How does an antibody grip a surface where greasy side chains lie among charged groups and backbone that needs hydrogen-bond partners? That is the problem posed by this patch of helix, strand and loop on a dinitrogenase iron-molybdenum cofactor biosynthesis domain-containing protein from Methanobrevibacter. All structures and binding outcomes here are computed, not measured.

Target sequence: MSYKVAIASNDGVNVNEHFGRAEKFLIYEIHEDETYELLETRKANASCVGDGNNGNQRNKVIKLIFDVQVVLVANVGPGAIDDLINNDIKPYATSFTIENALNELIKIDNG

Starting antibody Fv: VH: QVQLVQSGAEVKKPGASVKVSCKAFGYTFTSYEMHWVRQAPGQGLEWVGWINPNNGNTNYAQKFQGRVTMTRDTSISTAYMELSRLRSDDTAVYYCARPGIIMSNFAIWGQGTMVTVSS VL: DIQMTQSPSSVSASVGDRVTIACRASESVYIYLNWYQQRPGKAPQLLIYAASNLQSGVPSRFSGSGSGTDFTLTINSLQPEDFATYYCQQDLRFPLTFGGGTKLEIK

Co-folded model of the target and the binder:
Amino acid sequence: MSYKVAIASNDGVNVNEHFGRAEKFLIYEIHEDETYELLETRKANASCVGDGNNGNQRNKVIKLIFDVQVVLVANVGPGAIDDLINNDIKPYATSFTIENALNELIKIDNG
Amino acid sequence: QVQLVQSGAEVKKPGASVKVSCKAFGYTFTSYEMHWVRQAPGQGLEWVGWINPNNGNTNYAQKFQGRVTMTRDTSISTAYMELSRLRSDDTAVYYCARPGIIMSNFAIWGQGTMVTVSS
Amino acid sequence: DIQMTQSPSSVSASVGDRVTIACRASESVYIYLNWYQQRPGKAPQLLIYAASNLQSGVPSRFSGSGSGTDFTLTINSLQPEDFATYYCQQDLRFPLTFGGGTKLEIK
């Protein structure tokens, strides 16, 4: 079964953005054959003015990525973890490359 | 073959410092965190902290804050842990361990370095 | 800090037995839990990651289950090489914390 992964990245190479402050998410699809592809980029609404720990800001970000099963971020707070998991989105934190992170994710999901 | 090779056993007096090295083989050193975990004789495992070898950022358990310094030399793929103001309850085997990319599941461990602190 | 409590602290069992080791977290760690085996005089070895995923090269007689606060490591058909100490470790947030260990002894 294929699934979607949202990645908080400002350079398209590294997972480098905090969940609550990310300006965009790259959306990848993970296929059953353990390949992946970039589907699209979703941009966060610039009108939001939270400090990243605001529950309204978290809800807006979750709505932006409502259809993903996994989110990869550089950092995520405990409140955001709760909110994500309550919306069936598994968070993982890393500061390394998207390629290496996706390859590790595939190992976890197939194990 | 992926492996971590640590420096040899150390015997120290209280108040001294120790610096343990951990050399990485068989993978890209800067692409994974390096963690340090210790184990006192007959006791369980205790996390000390980690370093990001790419940028040098660190995170230490509060118990060791102010006494531990983690560094690395990327030119020789080596991480270091220095523990200062040693006391007898710092006697332990110190391990370096490499986690996964997105979880702290330590699949690769060094062989351990025994540090003995005695008067 | 998230405290990890293992029970029992030790267990005696015979070759061929089924052994179950429990690990409880002081707050939910969801699925972010790992299991390790440590043989005497050796570094720990990863057995299970993310609660239930078997590490490559680990025999299928090992399995992990649970989520939230209560986790279980099961060894089916215990072998002589399985006597060791077993540790759980939460992987949700720093500081990373380990259970106190469960020593498995052969009767």

HC and LC mark the binder's heavy and light chains, and residues without either label belong to the target. Numbering is sequential along each chain. Each design is compared with the incumbent, the best so far.

## HC S31Y

Q: HC Ser31, in CDR-H1, grazes Phe96 and Asn100. How does S31Y change affinity for the target?

A: It probably lowers it, so the incumbent stays. The tyrosine cannot be placed reliably, leaving the cause uncertain.

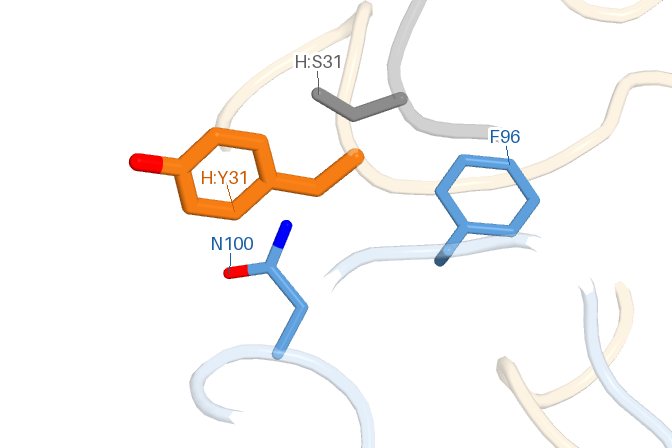
HC S31Y near Phe96 and Asn100, with the old side chain gray, the new one orange and target residues blue. Only one of the repeated predictions is pictured each time, with dashes for its possible hydrogen bonds; the text follows the consensus of the predictions, so the two can differ.

## HC M103L

Q: HC Met103, in CDR-H3, rests against Tyr92 and Ile108. Is M103L likely to harm binding?

A: No, it is predicted to help, and it is kept. Leucine holds both contacts, and the HC Ile102 backbone gains a hydrogen bond to Glu104. A less flexible side chain may steady the loop.

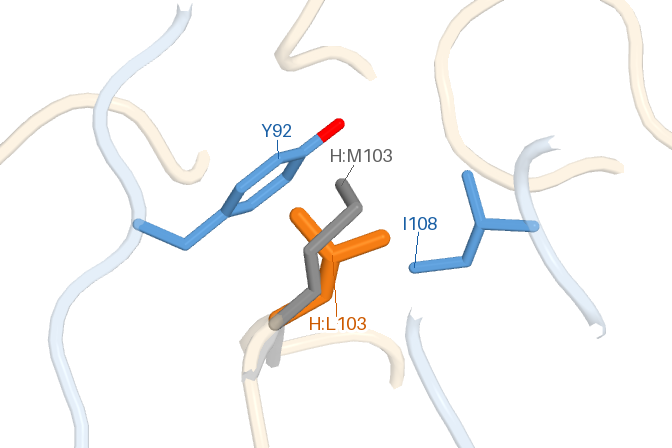
HC M103L with Tyr92 and Ile108.

## HC I102F

Q: HC Ile102, in CDR-H3, nestles among Tyr92, Thr94, Ala101, Glu104, Leu105 and Ile108. How would I102F change engagement with the target?

A: It greatly weakens predicted engagement, and isoleucine stays. No dependable pose emerges; the ring may be too large for this enclosed spot.

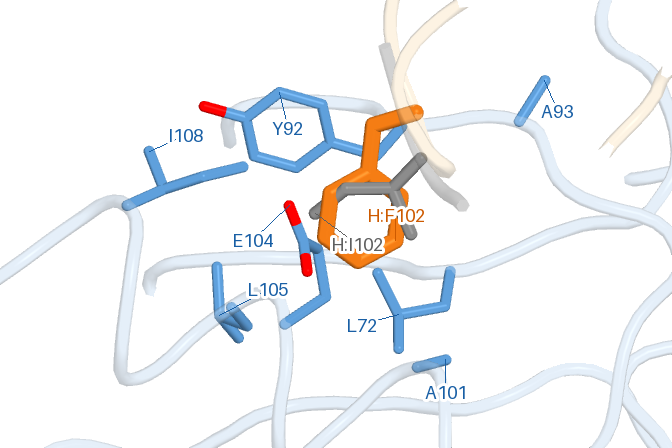
HC I102F among Tyr92, Ala101, Leu105 and Ile108.

## LC I31F

Q: LC Ile31, in CDR-L1, only brushes Tyr92. Should I31F be considered a downgrade from the incumbent?

A: No, it is a large predicted upgrade and carries forward. The ring lies against Lys90 and Tyr92, plausibly covering more surface. The gain comes although HC Asn52 leaves Phe96, LC Tyr32 leaves Tyr92, and HC Ile102 loses its bond to Glu104.

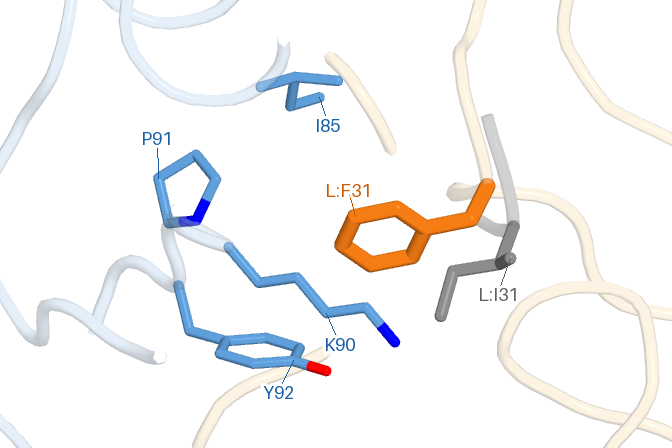
LC I31F beside Lys90 and Tyr92.

## LC F31L

Q: LC Phe31 now leans on Lys90 and Tyr92. Does F31L give the target a stronger partner than the incumbent?

A: No, a much weaker one is predicted, so phenylalanine stays. Leucine finds no lasting contact, and LC Tyr49 leaves Ile108. The contacts lost with I31F return, but apparently cannot compensate.

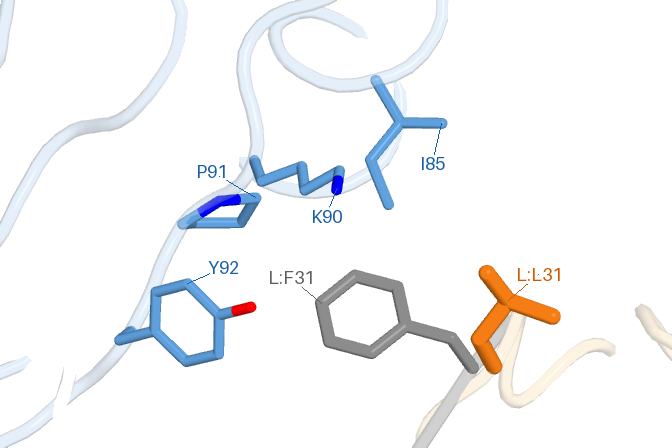
LC F31L beside Lys90 and Tyr92.

## HC I101Y

Q: HC Ile101, in CDR-H3, touches Asn100, Ala101 and Glu104, while its backbone hydrogen-bonds to Thr94 and Glu104. How does I101Y change affinity?

A: Predicted affinity falls, and the edit is dropped. Tyrosine keeps the backbone bonds and adds a hydrogen bond to Asn100, but loses Ala101. LC Asn53 also loses its bond to the Ile108 backbone. Close nonpolar fit may matter more here than an added polar contact.

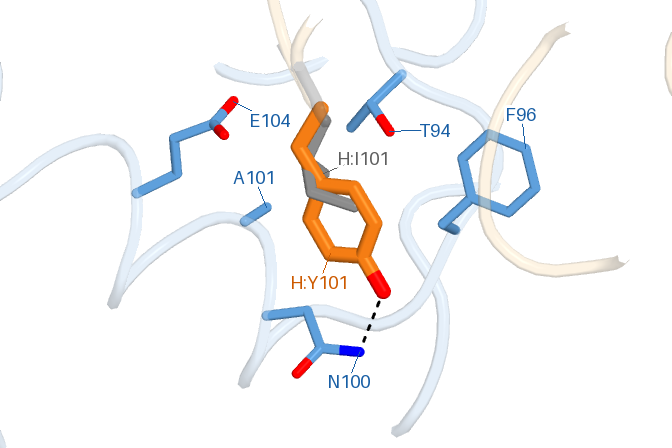
HC I101Y with Thr94, Asn100, Ala101 and Glu104.

## HC S104R

Q: HC Ser104, in CDR-H3, makes no consistent contact with the target. Is S104R likely to be harmful?

A: No, a benefit is predicted, and this design becomes the incumbent. Arginine hydrogen-bonds to the Ala93 backbone, probably spanning a gap that serine cannot. HC Asn52 regains Phe96, and HC Ile102 its backbone bond to Glu104.

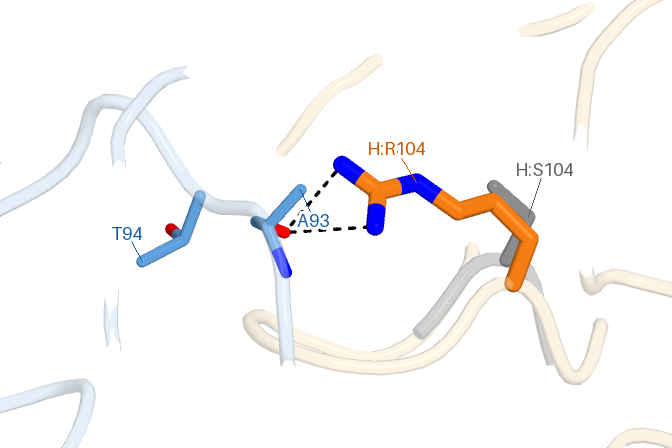
HC S104R near Ala93 and Thr94.

## HC S31E

Q: HC Ser31 still sits at the fringe of Phe96 and Asn100. How would S31E change engagement?

A: Modelled engagement is about unchanged, so serine stays. Glutamate makes the same glancing contacts, and its charge seems to find no partner.

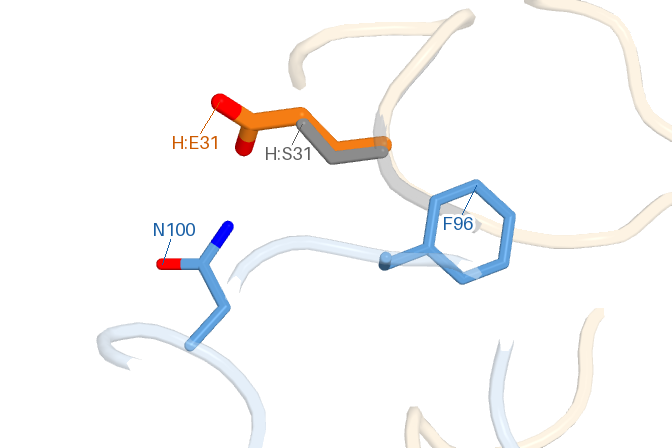
HC S31E near Phe96 and Asn100.

## HC Y32Q

Q: HC Tyr32, in CDR-H1, just reaches Phe96. Should Y32Q count as a downgrade?

A: No, it is computed to be a lateral move and is not adopted. Glutamine skims Phe96 too, suggesting that the tyrosine ring contributes little at the interface.

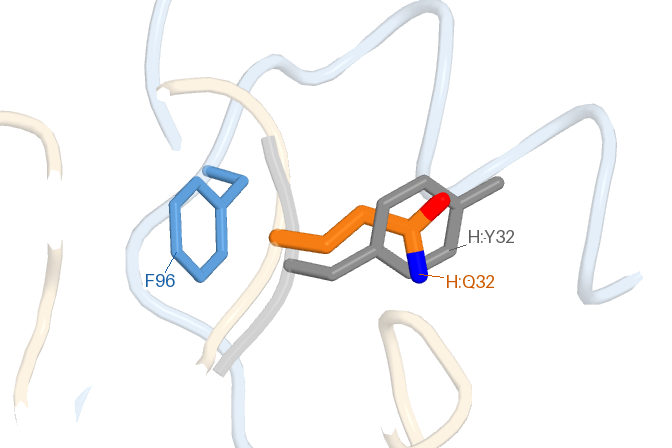
HC Y32Q next to Phe96.

## HC I101K

Q: HC Ile101 now contacts Phe96 as well as Asn100, Ala101 and Glu104. Does I101K give the target a stronger partner?

A: No, a far weaker one is expected, and isoleucine remains. Lysine hydrogen-bonds to Asn100 but gives up Phe96, Ala101 and the backbone bond to Glu104. HC Asn52 loses Ser95 and Phe96, and HC Ile102 its Glu104 bond. Like tyrosine, lysine seems to sacrifice a snug fit, and nearby acidic Glu104 does not rescue it.

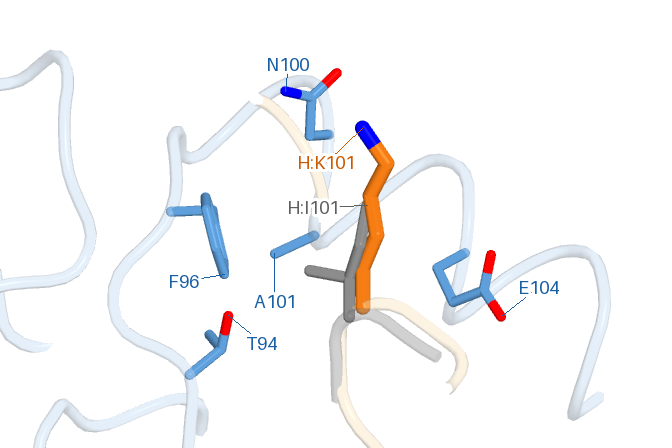
HC I101K with Phe96, Asn100, Ala101 and Glu104.

## LC F31S

Q: LC Phe31 lies against Lys90 and Tyr92. How does F31S change affinity?

A: It probably leaves it about the same, and the incumbent stands. Serine has no stable contact, but LC Tyr32 regains Tyr92, and new hydrogen bonds join the HC Leu103 backbone to Glu104 and LC Asn53 to the Gly111 backbone. These bonds, not gained with leucine, may offset the missing ring. Leucine was also tried before HC S104R, which limits the comparison.

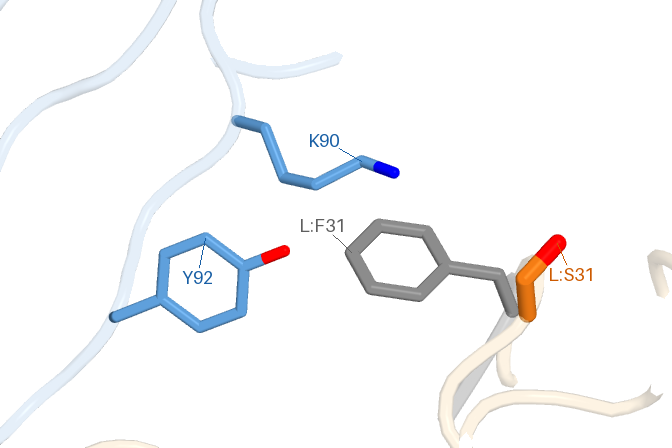
LC F31S beside Lys90 and Tyr92.

## LC Y32F

Q: LC Tyr32, in CDR-L1, hydrogen-bonds to the Pro91 backbone. Is Y32F likely to harm binding?

A: No, it is predicted to be neutral, and tyrosine is retained. Without the hydroxyl, the ring only brushes Pro91 and Tyr92. The bond may be worth little more than the bonds to water it replaces.

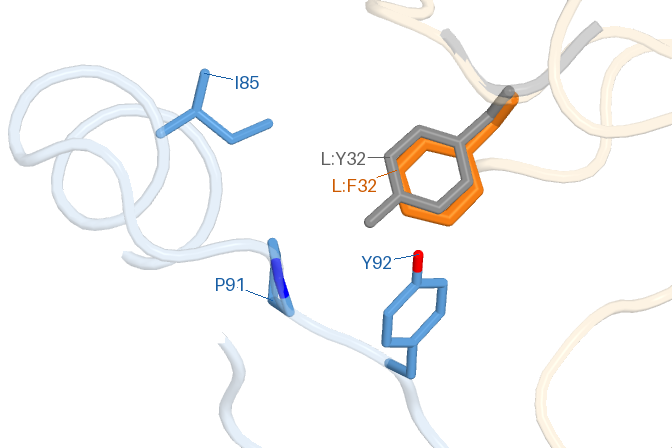
LC Y32F with Ile85, Pro91 and Tyr92.

## HC S31D

Q: HC Ser31 lightly touches Phe96 and Asn100. How would S31D change engagement?

A: Predicted engagement hardly moves, so serine stays. Aspartate gains a hydrogen bond to Asn100, perhaps offset by the cost of shedding water.

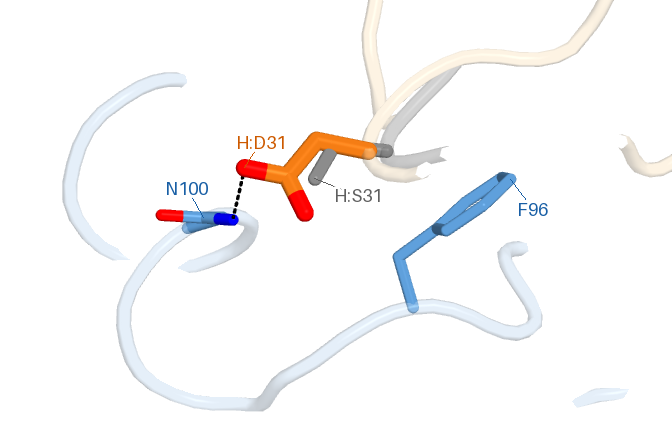
HC S31D near Phe96 and Asn100.

## HC E33F

Q: HC Glu33, in CDR-H1, presses against Phe96. Is E33F a downgrade from the incumbent?

A: Yes, a large predicted downgrade, and it is discarded. Phenylalanine still meets Phe96, and LC Tyr49 regains Ile108, but the hydrogen bonds from HC Asn52 to Ser95 and HC Arg104 to Ala93 vanish. Glutamate may help position these polar side chains.

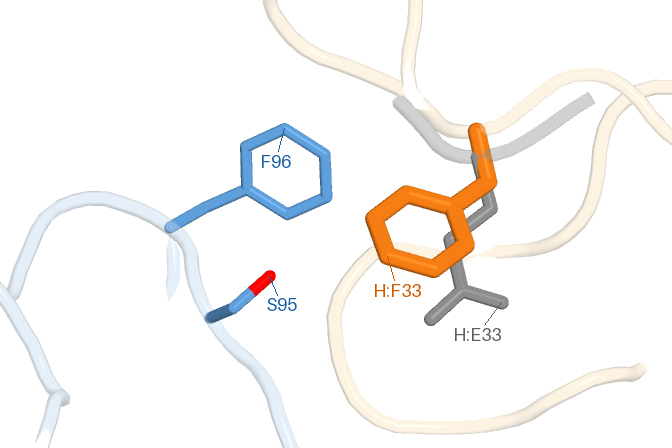
HC E33F beside Ser95 and Phe96.

## HC E33K

Q: With HC Glu33 still against Phe96, does E33K give the target a stronger partner?

A: No, the prediction is a far weaker one, so glutamate stays. Lysine has no reliable pose to explain this, though reversing the charge could upset the same polar arrangement.

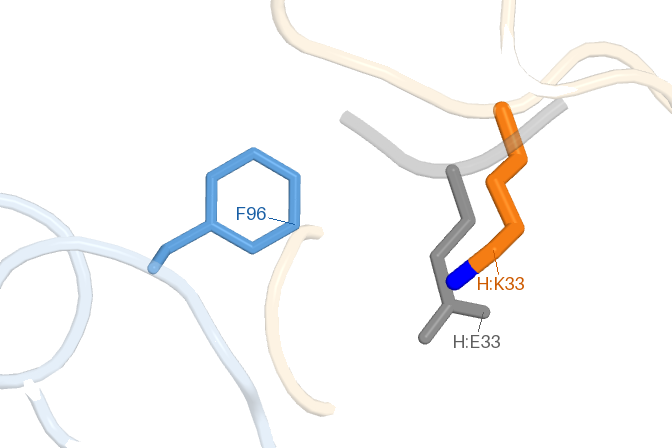
HC E33K beside Phe96.

## HC L103Y

Q: HC Leu103 contacts Tyr92 and Ile108. How does L103Y change affinity?

A: It is expected to lower it, and leucine is kept. Tyrosine holds Tyr92, but both it and HC Ile102 lose Ile108, although LC Tyr49 picks that residue up. The larger ring may nudge the loop off the helix.

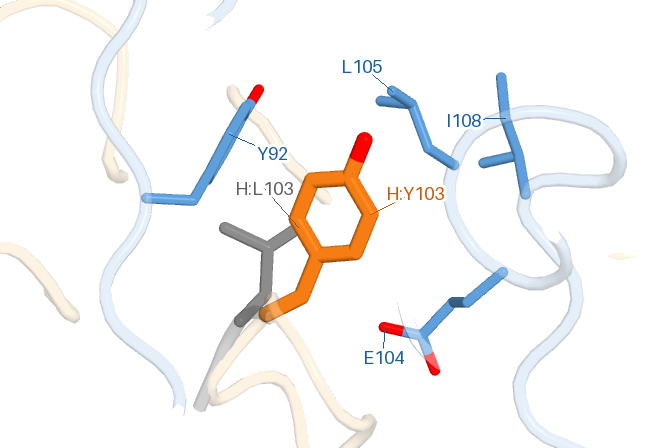
HC L103Y with Tyr92, Glu104, Leu105 and Ile108.

## What the target wants

The best design combines HC M103L, HC S104R and LC I31F, and is predicted to bind far better than the start.

Final sequence: VH: QVQLVQSGAEVKKPGASVKVSCKAFGYTFTSYEMHWVRQAPGQGLEWVGWINPNNGNTNYAQKFQGRVTMTRDTSISTAYMELSRLRSDDTAVYYCARPGIILRNFAIWGQGTMVTVSS VL: DIQMTQSPSSVSASVGDRVTIACRASESVYFYLNWYQQRPGKAPQLLIYAASNLQSGVPSRFSGSGSGTDFTLTINSLQPEDFATYYCQQDLRFPLTFGGGTKLEIK

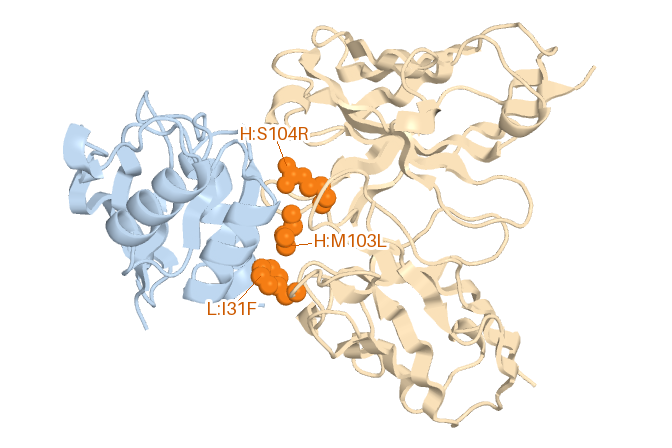
The final complex, with the target pale blue, the binder pale orange and side chains that differ from the start as orange spheres.

The predictions favor an interface built around CDR-H3. Branched aliphatic side chains at HC 101, 102 and 103 cover the patch around Tyr92, Ala101, Leu105 and Ile108, while the loop's backbone bonds to Thr94 and Glu104. HC 104 benefits from a long hydrogen-bond donor that reaches Ala93, and HC 33 prefers glutamate against Phe96. Phenylalanine at LC 31 outperforms isoleucine and leucine, although serine roughly matches it with HC Arg104 present.

HC Asn52 bonds to Ser95, LC Tyr30 meets Ile81, Asp82 and Ile85, and LC Leu92 touches Ile81, but no edit tests these positions.

The predictions argue against aromatic rings at HC 101 to 103, lysine at HC 101, phenylalanine or lysine at HC 33, and tyrosine at HC 31. They tolerate acidic residues at HC 31, glutamine at HC 32 and phenylalanine at LC 32 without rewarding them. Overall, they favor preserving the close fit of CDR-H3 over adding a hydrogen bond to Asn100.